A nanobody against dermatopontin from Elysia

The surface covered by this nanobody joined short stretches of strand and loop on dermatopontin from Elysia, with exposed hydrophobic side chains lying among polar and charged ones. No binding was measured for this account, and every structure and outcome in it was computed.

The target sequence, possibly one domain of the protein, was: MCARYCSQAALLALLLGLALGQSYENDWDQPLDFSCPEGQLISYVNSYHSNYYEDRRWRFYCRNANYGAVTSCEWTSDYVNDWDGALSYMCPENMALAGVASVHSNYYEDRRLKFKCCGHAGYKMDSCILTGELHAPDKELKYFVPDGSVLGGWVSEHFDVSEDRIHRMIVCKFNK

The starting nanobody, numbered sequentially along its chain, was: EVQLVESGGGLVQAGGSLRLSCVASGITVKDHLLAWYRQPPGNERDWVATILEKFTRYADSVKGRFTVSRDNAKNTLYLQMNSLEPEDTATYYCWDGNTGIWGQGTLVTVSS

Predicted complex (target, then binder):
């Protein structure tokens, strides 16, 4: 329907978003609730920190899985980290990250995260690696998932001094 | 000095079992992403298994036969290998994803 009935304003907003560096998926201190389009997995993670809000805004891009249809998705049943606590999460072995939801606490100056995993029984993920730290404290995170790979999981630690989290990704090869 | 040292390799008959160990020294690895790789003679190094906290992943060729585990009190990673086949013959390496450090390897030979 959108491709056929996108208003001029909605189409212009999409194009202007590309021209203006695209909107983030959340406002400062507000919930994040992002899902990839059906059939896609996260391929790009971007985040910007504000010292004023002591929070991050997030942006994600997605791409097709290349092996066949993504046929099942599930969210984690609860947030995977405690406030100020370490975050360490991996999707089920035939699935990869396809969504992120999060809430902010002004008291903790931190976020708790949930993840959406999507996959298909015919997918095979192996050779998982953990990236180095993807940004310095309070600095921009910009990570492109290598071609042929997927995000298999997410690792993060909170640092009280900066009131920020340092993020790392678990990146897996995606073999037939 | 930070080191990973594998042990437990040897000669075993097809259908047999072995348990490999990888002891970390100079660092504590309890919260690290750890993995086993293997390099068959004349071939490239292949991923075998990964562990992070309670999460485990296995290459298809070893699922149901191999189990990765760890003992944080001993700072040690394990690979339990059951139902061994000649195709499992390789030098097995442990790897610490957080530091990028590899062990020196332990040879496993499976005879028919």

In the starting model, the binder's L33 in CDR1 lay against the target's L130 and I170, and W95 in CDR3 met I129. From CDR2, L52, F55 and R57 gathered around the target's M90, with F55 also touching Y89, and R57 touching E93 and hydrogen-bonding to the backbone of C91. In the framework, W47 rested on D126 and S127, and K63 formed a salt bridge with E93. Each trial mutated the binder and was compared with the baseline, the best design up to that point.

Trial 1 combined F55L in CDR2 with N98G in CDR3 and came out behind in the prediction. F55 had covered the target's Y89 and M90, while N98 had only grazed L130 and R168. Leucine offers less flat surface and glycine loosens a loop, but the variant could not be placed reliably, so neither explanation was established.

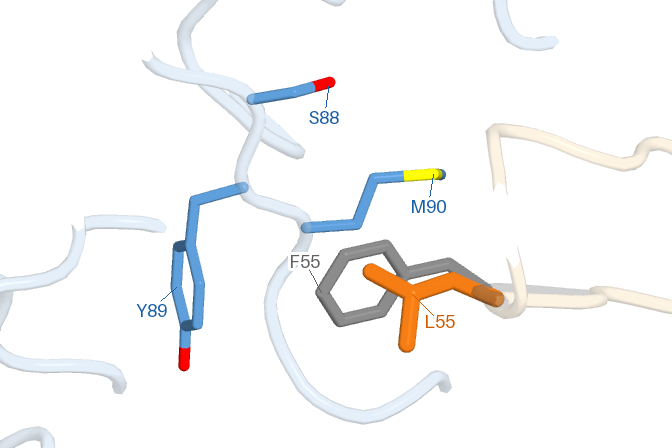
F55L laid onto the baseline pose near the target's S88, Y89 and M90, with the old side chain gray, the new one orange and target residues blue. The close-ups each come from a single predicted structure, whose polar contacts are dashed; the discussion ignores those that don't recur across predictions.

Trial 2, V29I in CDR1 with N98Q, left predicted binding about the same. Neither residue at position 29 made steady contact. Glutamine, one methylene longer than asparagine, settled against the target's L130, yet the extra contact brought no evident gain, and the baseline was retained.

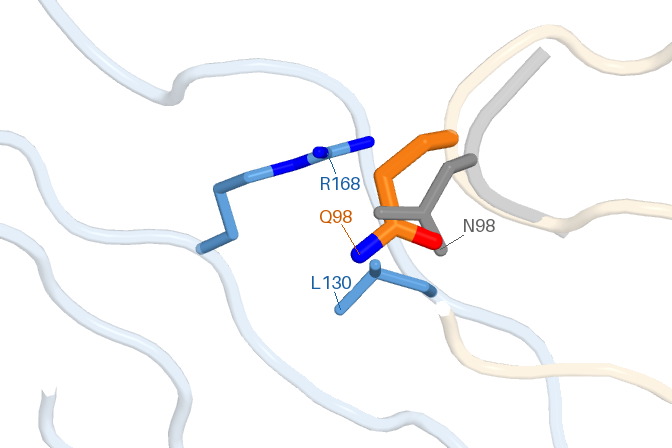
N98Q beside the target's L130 and R168.

In trial 3, L33V and G97I were predicted to impair binding. The model lost a dependable pose. Valine may have been too short to span the target's L130 and I170, while isoleucine added bulk in CDR3 where glycine had just skirted L130 and R168.

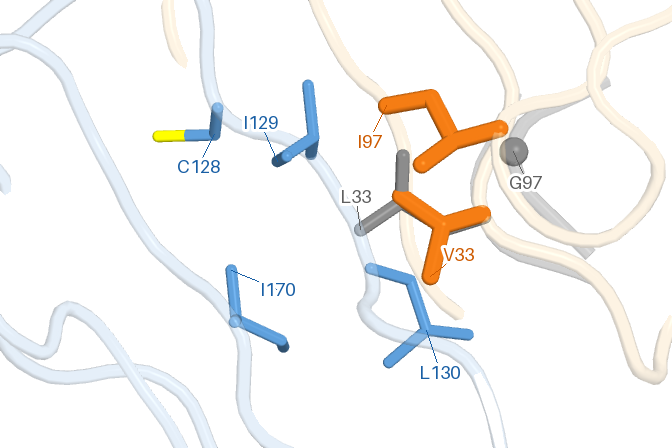
G97I and L33V laid onto the baseline pose near the target's C128, I129, L130 and I170.

Trial 4 paired L33V with L52T and underperformed in silico. Both mutations shortened leucines that had met hydrophobic target residues, L130 and I170 for one and M90 for the other. Reduced burial was a plausible cause, although the new arrangement was too uncertain to show it.

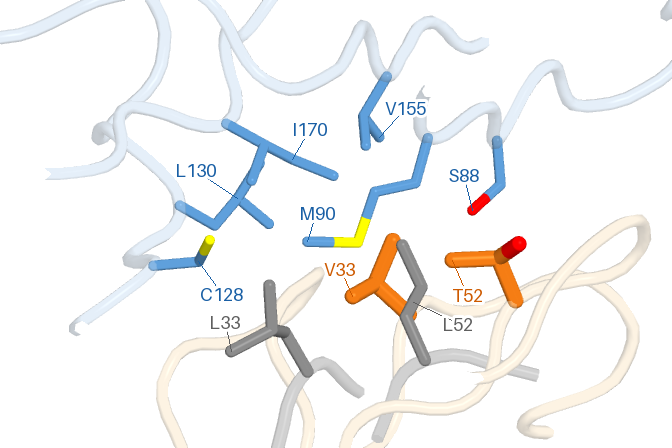
L33V and L52T near the target's M90, L130 and I170.

With T50D and L52S, both in CDR2, trial 5 was less likely to bind, by the model. T50 had lightly touched the target's C128, and L52 had leaned on M90. No clear pose emerged. A carboxylate and a small hydroxyl are costly to strip of water and may have suited these nonpolar neighbours poorly.

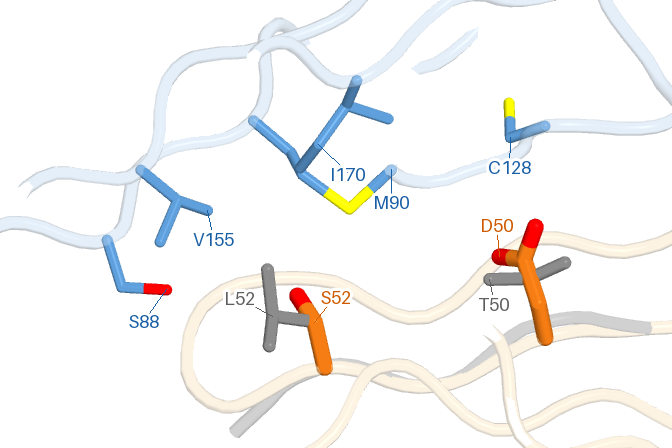
L52S and T50D laid onto the baseline pose near the target's M90 and C128.

The L33R and F55L mutations of trial 6 were together expected to hurt. Arginine brought a long, charged side chain to the position facing the target's L130 and I170, neither of which could compensate a buried charge. The ring over Y89 and M90 was also gone, and without a trustworthy pose the two effects were inseparable.

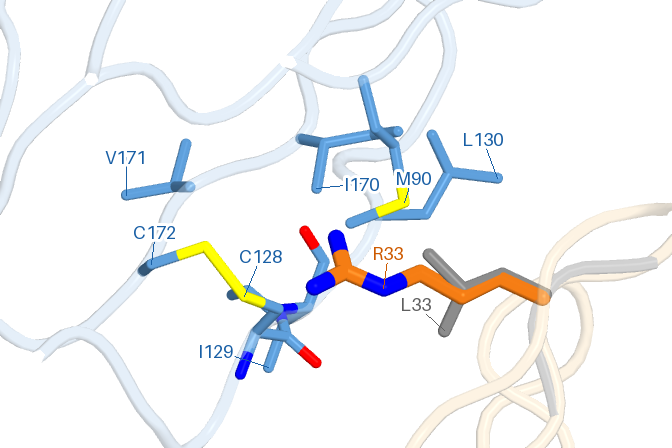
L33R laid onto the baseline pose near the target's C128, L130 and I170.

Trial 7 introduced E53D and F55W in CDR2 and fell behind in the prediction. E53 had brushed the target's S88, and aspartate kept its charge on a shorter arm. Tryptophan may have been too large for the site on Y89 and M90, though the docking remained uncertain.

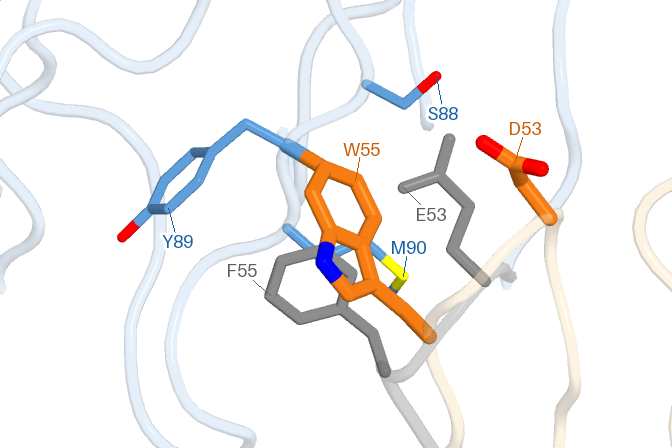
F55W and E53D beside the target's S88, Y89 and M90.

For trial 8, L52N and N98T, the model predicted impaired binding. It found no convincing placement. Asparagine resembles leucine in outline but is polar, so it may have been a poor partner for the target's M90. Threonine altered only a marginal contact with L130 and R168.

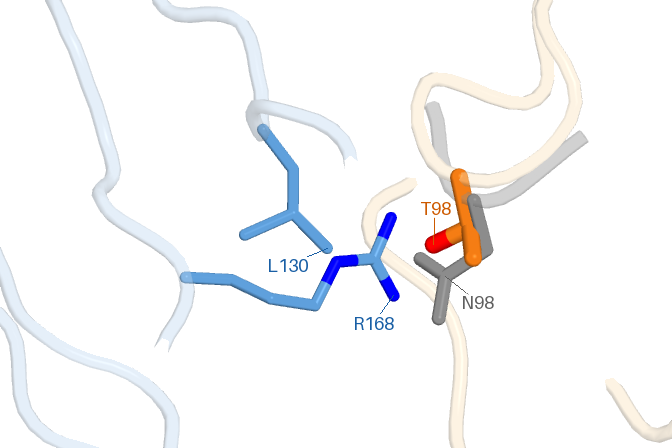
N98T laid onto the baseline pose near the target's L130 and R168.

Trial 9 combined L33I with F55L and underperformed the baseline in silico. Both positions stayed hydrophobic, yet the pose became unreliable. Isoleucine branches nearer the backbone than leucine, so shape may have mattered against the target's L130 and I170, but the change over Y89 and M90 could equally have been responsible.

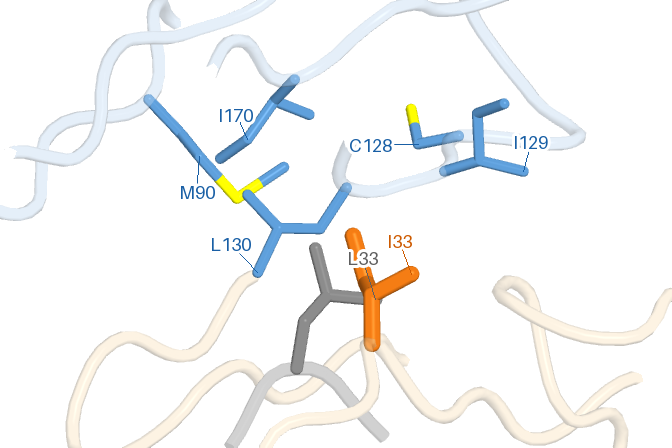
L33I near the target's C128, L130 and I170.

L52K and F55G, in trial 10, made the nanobody less likely to bind in the model. Two of the side chains around the target's M90 were replaced at once, one by a charge and the other by nothing. This presumably left the methionine poorly covered, though no pose was firm enough to confirm it.

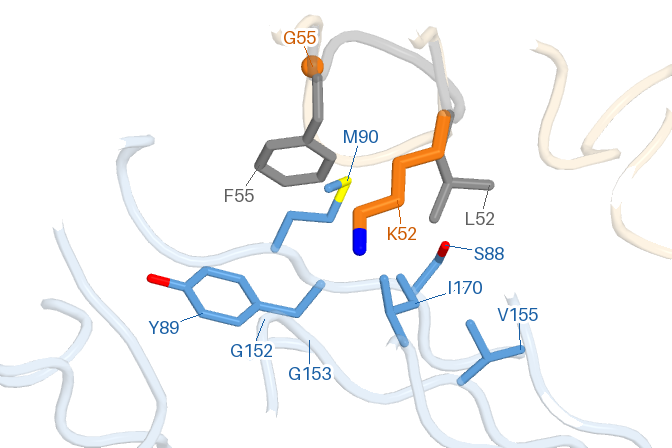
L52K and F55G laid onto the baseline pose near the target's Y89, M90 and V155.

Trial 11 carried L33I and W95I, a pair expected to hurt binding. The old residues had together covered the target's I129, L130 and I170. Isoleucine has much less surface than tryptophan and lacks its hydrogen-bond donor, which may have contributed to the poorly defined complex.

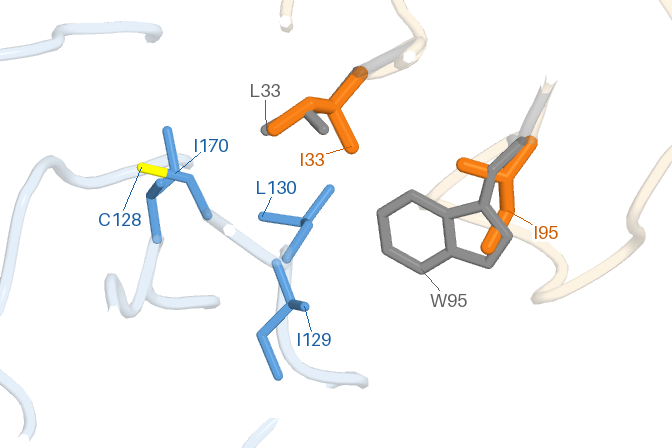
L33I and W95I laid onto the baseline pose near the target's I129, L130 and I170.

In trial 12, L52Y with E53L came out behind in the prediction. Tyrosine put a bulky ring where leucine had met the target's M90, and the second mutation removed a polar group near S88. The pose was again doubtful. Every replacement of L52 so far had accompanied a setback, though always alongside another mutation.

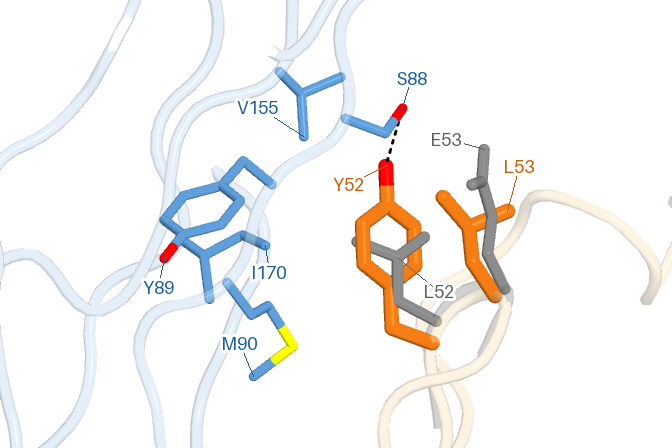
L52Y and E53L beside the target's S88, Y89 and M90.

Trial 13 joined T28N in CDR1 to F55I and was predicted to improve binding. Position 28 made no steady contact before or after. I55 kept the contacts with the target's Y89 and M90 and added S88, suggesting that a compact, branched side chain suited this strand, although neither mutation was tested alone.

The pose also shifted. The binder's Y37 gained a hydrogen bond to the backbone of S127, and R45 gained a salt bridge with D126 and a hydrogen bond to S127. In exchange, W47 left D126, L52 left M90, and R57 lost its bond to C91. Both mutations were carried into the new baseline.

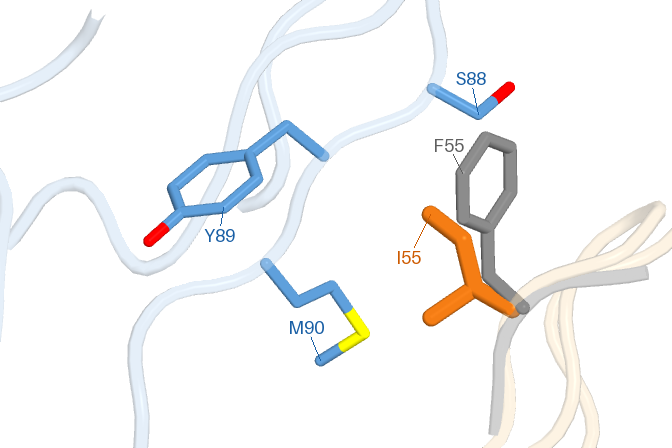
F55I beside the target's S88, Y89 and M90, with the old binder laid onto the new pose.

Trial 14 added V29I and G97Q, which were predicted to impair binding severely. In this baseline, G97 formed a backbone-to-backbone hydrogen bond with the target's L130, and the variant had no credible pose. V29 made no steady contact, and V29I had appeared in a neutral trial, so suspicion fell on G97Q. Like the earlier isoleucine, glutamine may have crowded a close approach of the two backbones.

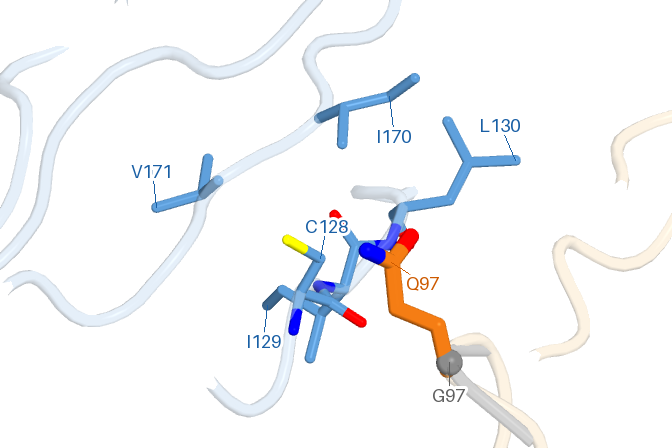
G97Q laid onto the baseline pose near the target's C128, I129 and L130.

Trial 15, Y58F in CDR2 with T99N in CDR3, outperformed the baseline by a wide margin in silico. Y58 had only grazed the target's E93, whereas F58 hydrogen-bonded to it through the backbone. Position 99 made no steady contact in either form. Elsewhere in the binder, L33 gained C128, and R57 recovered its bond to C91 and met P92. D46 lost a salt bridge with the target's K124, but D60 no longer sat close to the like-charged E93.

A better seating of the whole interface seemed the likely cause, though the contacts did not reveal how either mutation produced it. Both were kept.

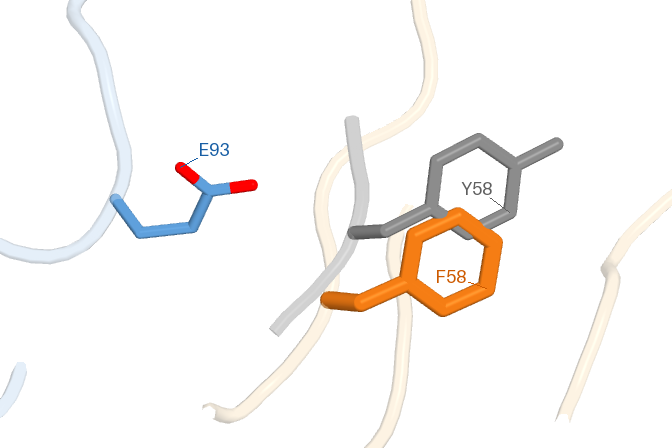
Y58F beside the target's E93.

The best design came from trial 15. It carried T28N, F55I, Y58F and T99N, had a confidently modelled interface and came out far ahead of the start in the prediction.

Its sequence was: EVQLVESGGGLVQAGGSLRLSCVASGINVKDHLLAWYRQPPGNERDWVATILEKITRFADSVKGRFTVSRDNAKNTLYLQMNSLEPEDTATYYCWDGNNGIWGQGTLVTVSS

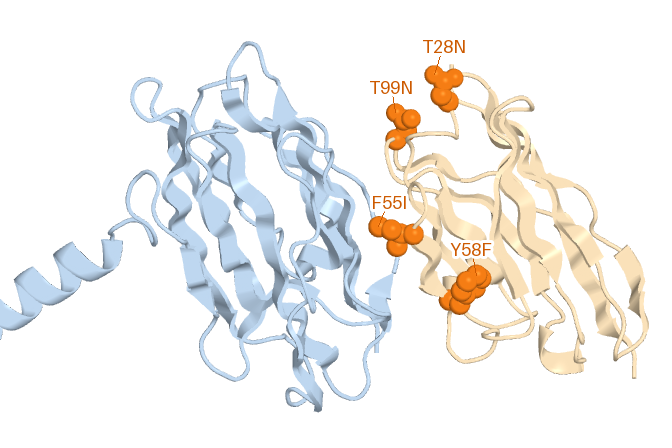
The final complex, with the target pale blue, the binder pale orange and side chains that differ from the start as orange spheres.

The predictions favored hydrophobic cover of the right shape on two patches of the target. M90 was surrounded by the binder's T50, L52, I55 and R57, with I55 extending over S88 and Y89. C128, L130 and I170 took leucine at binder position 33, with W95 nearby on S127 and N98 on L130.

Around these patches, the favored design bonded to exposed target backbone: Y37 to S127, W95 to C128, R57 to M90 and C91, and G97 to L130. The binder's E53 hydrogen-bonded to S88, while the target's E93 received the backbone of F58, a contact from W47 and the positive charge of K63.

Since mutations always came in pairs, the cautions remained inferences. The predictions argued against replacing L33, L52 or W95, against adding a side chain at G97, and perhaps against acidic groups near the target's E93. At position 55 they favored isoleucine, while designs bearing leucine, tryptophan or glycine there fell behind.